Tuning a nanobody against an Anaerolinea JAB domain protein

The surface this nanobody covers centres on a helix with exposed aromatic side chains, flanked by loops and a short stretch of strand that mix charged and greasy residues. It belongs to a JAB domain-containing protein from Anaerolinea.

Target sequence: MRFPEDMVEQILNHMQGNLQEERCGLIGGVNGEAHLFLPITNILHSPTRFRMDASEQWQAFQTFEAQGLELMAIVHSHPNGPSVPSPTDLAEFAYPGVLYLIAAPTAEGWQLRGFWLDEGQIREEGLEISRNASS

Starting nanobody: QVQLQESGGGLVQAGGSLRLSCAASGITIRGNFLAWYRQTPGKQRERIAIIDSNSYAAYVDSVKGRFTISRDDAKNTMYLQMNSLIPEDTAVYYCNLAAIPDGRMKEFWGRGTQVTVSS

Here is the predicted structure of the unmutated complex.
Amino acid sequence: MRFPEDMVEQILNHMQGNLQEERCGLIGGVNGEAHLFLPITNILHSPTRFRMDASEQWQAFQTFEAQGLELMAIVHSHPNGPSVPSPTDLAEFAYPGVLYLIAAPTAEGWQLRGFWLDEGQIREEGLEISRNASS
Amino acid sequence: QVQLQESGGGLVQAGGSLRLSCAASGITIRGNFLAWYRQTPGKQRERIAIIDSNSYAAYVDSVKGRFTISRDDAKNTMYLQMNSLIPEDTAVYYCNLAAIPDGRMKEFWGRGTQVTVSS
Repeated sequence: MRFPEDMVEQILNHMQGNLQEERCGLIGGVNGEAHLFLPITNILHSPTRFRMDASEQWQAFQTFEAQGLELMAIVHSHPNGPSVPSPTDLAEFAYPGVLYLIAAPTAEGWQLRGFWLDEGQIREEGLEISRNASS
Repeated sequence: QVQLQESGGGLVQAGGSLRLSCAASGITIRGNFLAWYRQTPGKQRERIAIIDSNSYAAYVDSVKGRFTISRDDAKNTMYLQMNSLIPEDTAVYYCNLAAIPDGRMKEFWGRGTQVTVSS
């Protein structure tokens, strides 16, 4: 799964925009390569749970379809850690076959980790971060 | 094979109420987005209410506080409770289901049900 470096920066900046709540978004891509990040409002405004606004999610799906993209990943932050999916994340996961990303602080700064969630199991996916093509 | 069937439309006086139903077959509504649209002649369909897989709903301003979308996943049916109806609510109402199998969105539409609000 490949992510442009500038997109990872966009994601992590969004996730750090309010440390008193989990923040979230959706990623559109094709052939395992991420093309578009859309931030989504967390309507719960909670540091430990998130719920994406339904109208914004719908608009994001329409945007992906219009650009020939698939829903590749769902991302949210754990501003207080840990950098892995929670039991609540597992219980409320709604997108089978979609990569699940957690943004969280570590000793080396905020980092993004990816996971596959399947039948209550967690398997980490190594993320490949690519440099911008324009350079 | 997927079918969405609206019911509960009809003629009602201003100030009255109606409850629309949308029964799905050939697909489960569980885990999917559901929406109500309405359309008047010569205008584009307008999404007026949407409900996610966990029953969180959003509404356009013109119906907020008067209409309530709900879902019953066990009966494979969603609803629109329409209260305090006004003549401007006269339209064909369509149910819509969006599924995201393998990350690709697919939409399904009902045939529509007429709601007519008389003064």

Every structure and binding effect described here is computed, and none is measured. Residues are numbered sequentially along each chain, without an antibody numbering scheme. Each variant is built on and compared with the incumbent, the best design so far. Mutations are always in the binder.

1. Q: What do Y56D, N96Y and R104Y do to the starting design? A: Computed binding goes down sharply, and the variant has no reliable pose. Beforehand, binder Tyr56 in CDR2 rests on target Ile43 and Arg51. In CDR3, Asn96 touches target Trp58 and Arg104 forms a salt bridge with target Glu70. Crowding Trp58 or removing that charge pair could hurt, but the three effects cannot be separated.

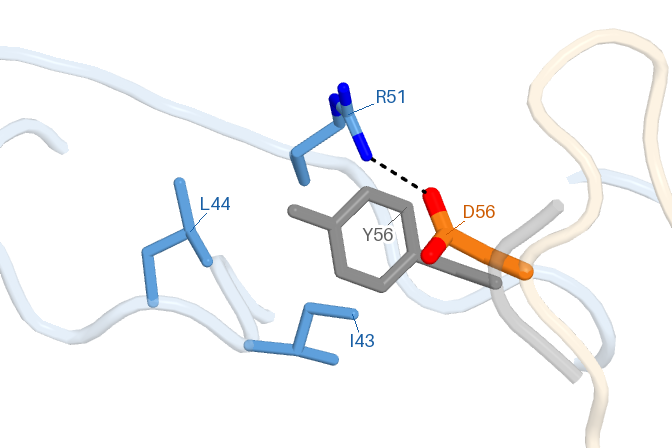
Y56D beside target Ile43, Leu44 and Arg51, with the old side chain gray, the new one orange and target residues blue. Throughout, dashed lines are the polar contacts of just the one model drawn; the text goes by what most predictions agree on, which may be fewer bonds.

2. Q: What happens with A98G in CDR3? A: Computed binding goes up by a large margin. Binder Ala98 sits against target Trp58, which glycine only grazes. Binder Arg47 and Asn96 also leave that ring, while Met105 settles onto it, Ile100 reaches target Tyr95, and Arg47 gains a hydrogen bond to the backbone of target Ser55. Removing a methyl group may let the loop seat better around the tryptophan. This variant becomes the incumbent.

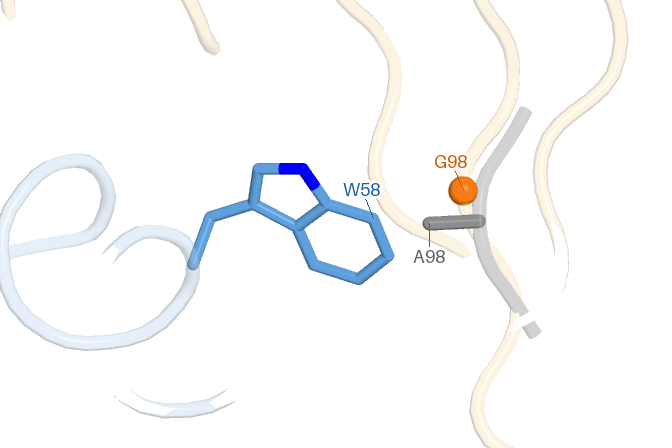
A98G next to target Trp58.

3. Q: How do F33D, S53Y and I100L fare together? A: They send computed binding far down, leaving no dependable pose. In the incumbent, Phe33 in CDR1 lies across target Ala54, Gln57, Trp58 and Phe61. Binder Ile100 touches target Phe61, Leu71 and Tyr95, while Ser53 has no lasting contact. Burying an acid against a largely greasy helix face is a plausible cause, though untested alone.

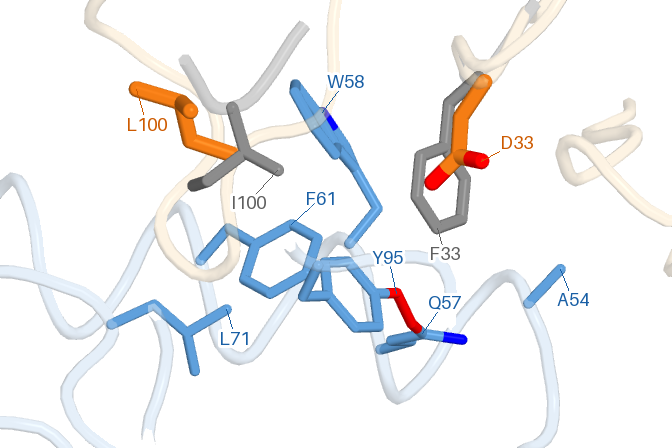
F33D and I100L, laid onto the earlier design's pose, with target Ala54, Trp58, Phe61, Leu71 and Tyr95.

4. Q: What does G103R do in CDR3? A: Computed binding stays about level. Binder Gly103 makes a backbone-to-backbone hydrogen bond with target Leu71. Arginine keeps it, adds packing on target Glu70, Leu71, Gly97 and Val98, and forms a salt bridge with Glu70. However, binder Arg104 switches its own bridge from Glu70 to target Glu65. More contacts bring no clear gain, and the incumbent stays.

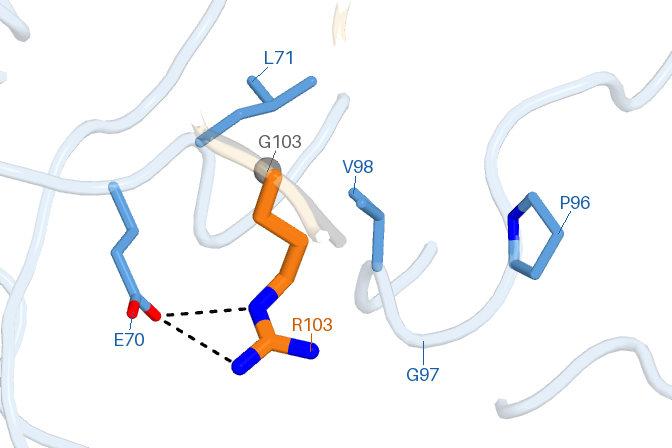
G103R among target Glu70, Leu71, Gly97 and Val98.

5. Q: How does Y56L compare? A: Down goes computed binding. The binder's tyrosine covers target Ile43, Leu44 and Arg51, whereas leucine misses Leu44. Binder Asn54 also loses Arg51, and Arg47 loses its bond to the target's Ser55 backbone. A branched aliphatic side chain may be a poorer partner for arginine's flat, charged tip than an aromatic ring is.

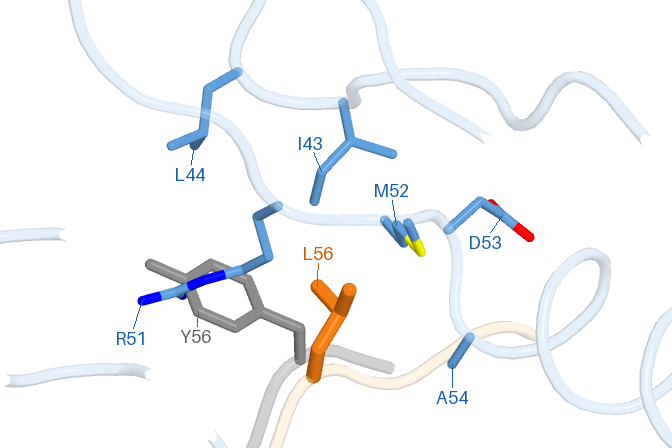
Y56L near target Ile43, Leu44 and Arg51.

6. Q: What comes of I50L with S53Y, both in CDR2? A: The pair takes computed binding down. Binder Leu50 touches the same target residues as isoleucine, Ala54, Ser55 and Trp58, and Tyr53 gains contacts with target Ala94 and Tyr95. Binder Arg47 again lets go of the Ser55 backbone. A small shift along the helix may be involved, but either mutation could be responsible.

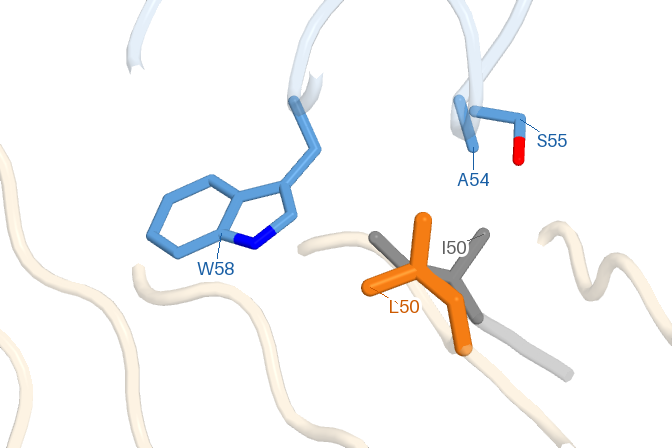
I50L against target Ala54, Ser55 and Trp58.

7. Q: What about F33M with R104Y? A: Computed binding goes down. Binder Met33 keeps phenylalanine's four partners, though without a rigid ring. Binder Tyr104 lies on target Leu69 and Glu70 but cannot form arginine's salt bridge. Binder Glu107 comes near the like-charged target Glu65, and Arg47 swaps its Ser55 backbone bond for packing on Trp58. A poorer charge match may contribute.

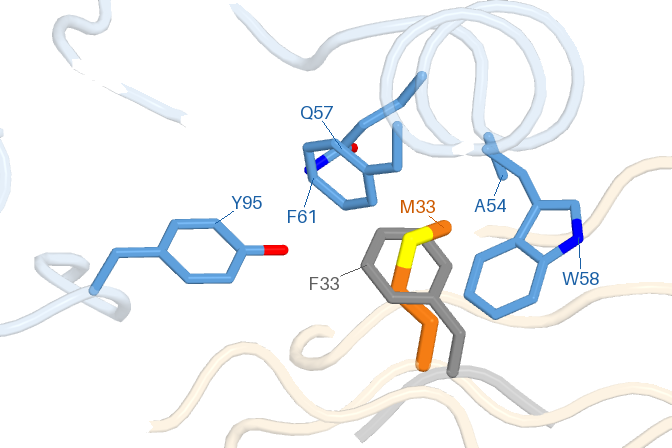
F33M with target Ala54, Gln57, Trp58 and Phe61.

8. Q: Where do Y56L, A58E and G103E lead? A: Computed binding goes a long way down, and no convincing pose emerges. Y56L is already unfavorable alone. Binder Ala58 in CDR2 only brushes target Asp53 and Ser55, and Gly103 sits near target Glu70. Both new glutamates would therefore approach target acids, so repulsion may add to the loss.

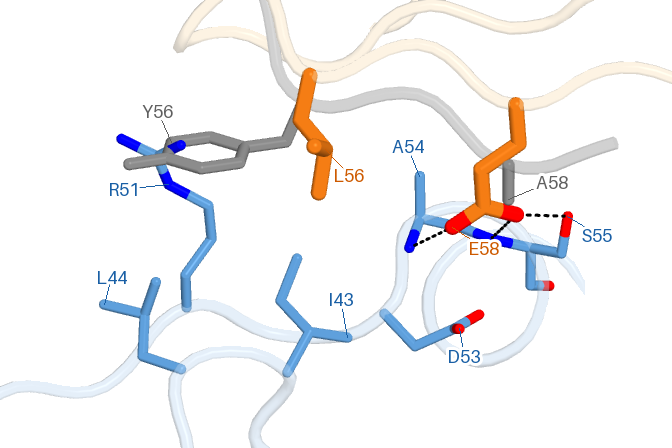
Y56L and A58E near target Ile43, Arg51, Asp53 and Ser55.

9. Q: What does Y56D do on its own? A: Computed binding hardly moves, so the incumbent remains. Binder Asp56 loses tyrosine's contact with target Leu44, keeps Ile43 and forms a salt bridge with Arg51, while binder Asp52 gains target Ala54. The charge pair may repay the lost ring. This points suspicion at the first variant's other mutations, although that design still had Ala98.

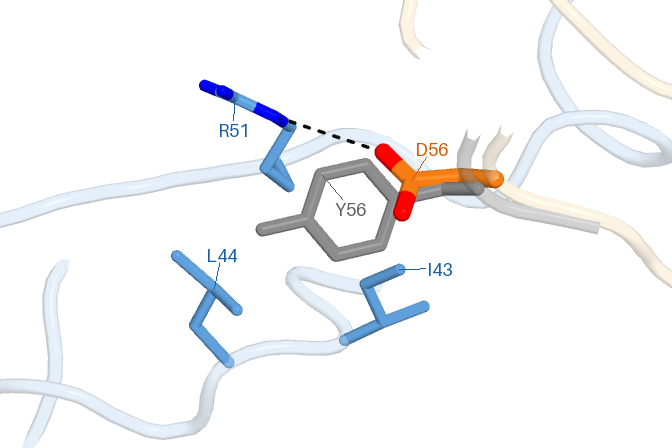
Y56D with target Ile43, Leu44 and Arg51.

10. Q: How does the combination of S53P, I100L and M105P perform? A: Computed binding goes up. Binder position 53 still makes no lasting contact, and Leu100 keeps isoleucine's partners. Pro105 holds target Trp58, Phe61 and Glu65 but releases Gln62, which now hydrogen-bonds to binder Glu107. Binder Arg104 moves its salt bridge from target Glu70 to Glu65. The prolines may stiffen their loops usefully, though no single mutation can take the credit. All three enter the new incumbent.

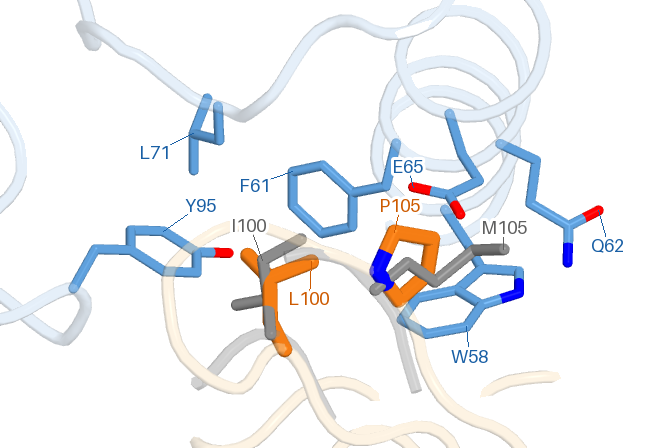
M105P and I100L with target Trp58, Phe61, Gln62, Glu65, Leu71 and Tyr95.

11. Q: What is the effect of L100Y in CDR3? A: It brings computed binding down. Binder Leu100 nestles among target Phe61, Leu71 and Tyr95. Tyrosine loses Tyr95 and hydrogen-bonds to the Leu71 backbone, while binder Gly103 loses its own bond there and Arg104 leaves target Glu70. The larger side chain seems to displace the neighbouring stretch of loop.

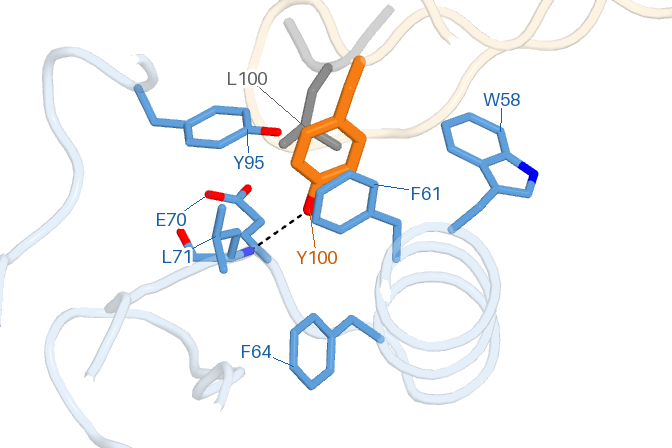
L100Y among target Phe61, Glu70, Leu71 and Tyr95.

12. Q: And L100W together with G103M? A: Computed binding goes down steeply. Binder Trp100 keeps leucine's three partners, but Met103 only skims the target around Glu70 and Leu71, without glycine's backbone bond. Further off, binder Arg47, Asn54 and Glu107 lose contacts with the target's Ser55 backbone, Arg51 and Gln62, respectively. Such scattered losses suggest that the added bulk tilts the whole binder.

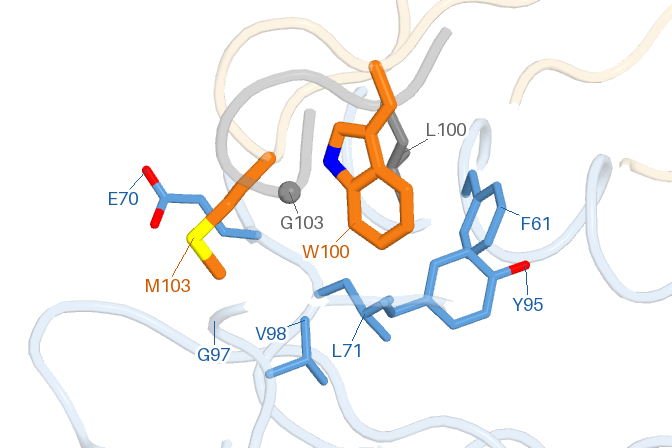
L100W and G103M with target Phe61, Glu70, Leu71, Tyr95 and Val98.

13. Q: How does L100F fare? A: With this mutation, computed binding goes down. Phenylalanine touches target Phe61, Leu71 and Tyr95 just as leucine does, yet the backbone bond between binder Gly103 and target Leu71 disappears. Tyrosine breaks it too, so ring size looks a likelier problem than the hydroxyl group.

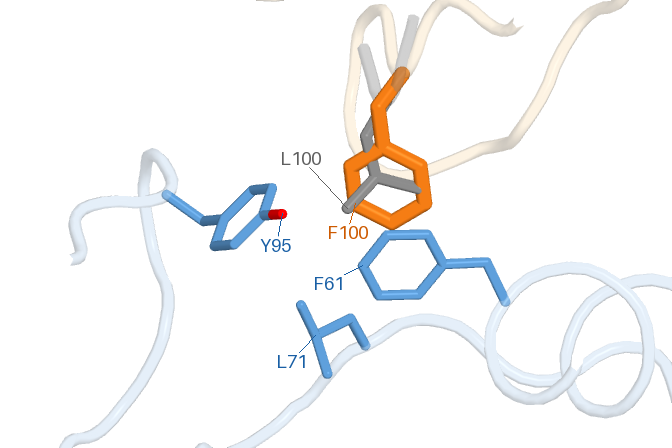
L100F beside target Phe61, Leu71 and Tyr95.

14. Q: What follows from D52R, G103Y and K106T? A: Computed binding goes down heavily, with no trustworthy pose. In the incumbent, Asp52 in CDR2 forms a salt bridge with target Arg51, so the mutation would turn attraction into repulsion. Binder Gly103 bonds to target Leu71, and Lys106 in CDR3 just grazes target Trp58. The charge reversal is a reasonable suspect, but it is not isolated.

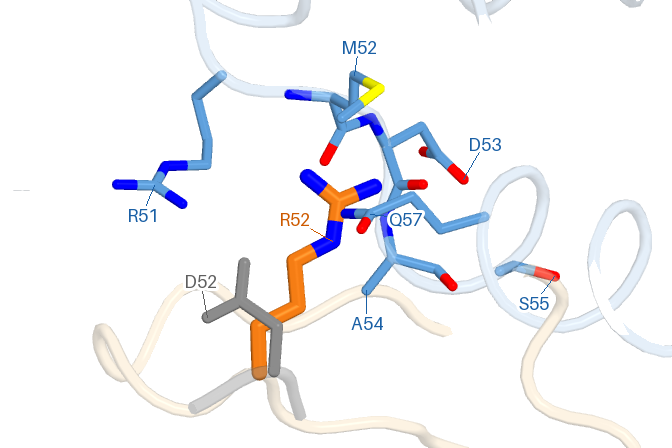
D52R, laid onto the earlier design's pose, near target Arg51, Asp53 and Ala54.

15. Q: What happens when P101V accompanies G103R? A: Computed binding goes up, and both mutations are carried forward. Binder position 101 in CDR3 has no stable target contact before or after. Arg103 keeps the backbone bond to target Leu71, packs against Glu70, Leu71 and Val98, and forms a salt bridge with Glu70. Binder Arg104 already pairs with target Glu65, so this bridge costs no existing one. Since G103R alone was neutral earlier, the gain may depend on Val101 or on the mutations adopted in between.

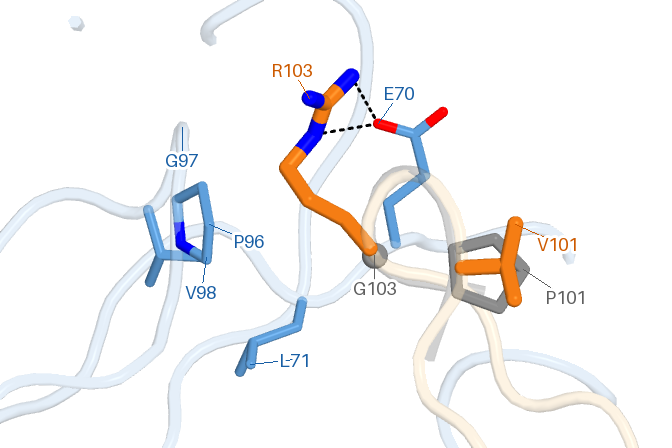
G103R and P101V near target Glu70, Leu71 and Val98.

16. Q: What do L100W and E107L do in CDR3? A: Computed binding goes down by a wide margin. Binder Leu100 touches target Phe61 and Tyr95, whereas tryptophan meets Phe61, Phe64 and Leu71. Binder Leu107 lies on target Trp58 and Phe61 but lacks glutamate's hydrogen bond to Gln62. Binder Ala35 and Tyr37 gain contacts with the helix, yet Phe33 loses target Ala54 and Phe61, and Arg47 loses its Ser55 backbone bond. The binder appears to shift into a poorer fit.

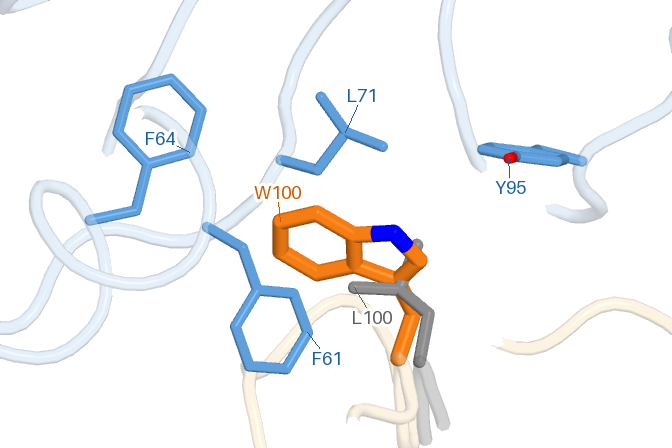
L100W with target Phe61, Phe64, Leu71 and Tyr95.

17. Q: What does Y56F change? A: Computed binding is essentially unchanged, and tyrosine is retained. Both rings rest on target Ile43 and Arg51, suggesting that the hydroxyl contributes little.

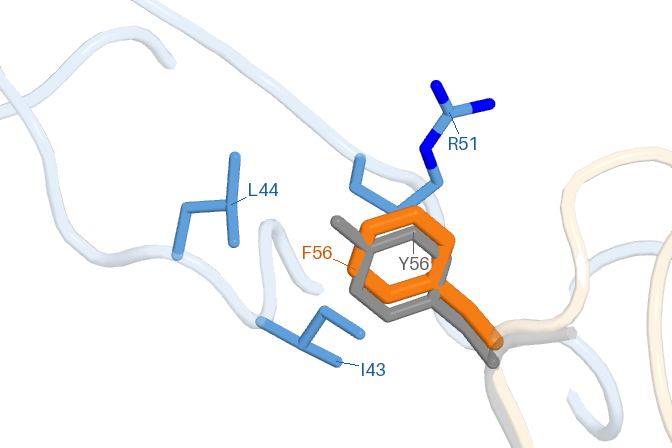
Y56F alongside target Ile43, Leu44 and Arg51.

The best design overall is variant 15, carrying S53P, A98G, I100L, P101V, G103R and M105P. Its computed binding is far above the starting design's, and its interface is predicted with confidence.

Final nanobody: QVQLQESGGGLVQAGGSLRLSCAASGITIRGNFLAWYRQTPGKQRERIAIIDPNSYAAYVDSVKGRFTISRDDAKNTMYLQMNSLIPEDTAVYYCNLGALVDRRPKEFWGRGTQVTVSS

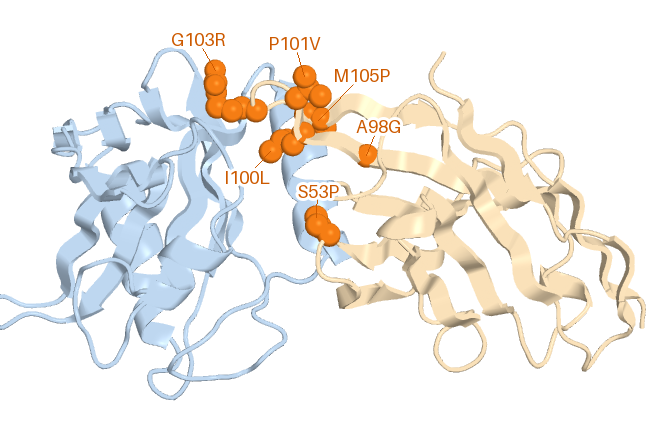
The final complex, with the target pale blue, the binder pale orange and side chains that differ from the start as orange spheres.

What does this target want? The predictions favor close, uncrowded packing around its Trp58 and Phe61, supplied by binder Phe33, Ile50, Leu100 and Pro105. Glycine at binder position 98 gives the clearest single gain. Position 100 suits a medium aliphatic side chain, and every variant with an aromatic there loses ground.

Around that core, the predictions favor matched polar partners. Binder Arg103 and Arg104 pair with target Glu70 and Glu65, while Glu107 and Arg47 hydrogen-bond to target Gln62 and Ser55. Beside target Arg51, binder position 56 accepts an aromatic ring or aspartate, but does less well with leucine.

Avoid mutations that disturb the backbone bond between binder position 103 and target Leu71. On the weaker evidence of combined mutations, also avoid an acid at binder position 33, acids facing the target's acids, and a positive charge facing its Arg51.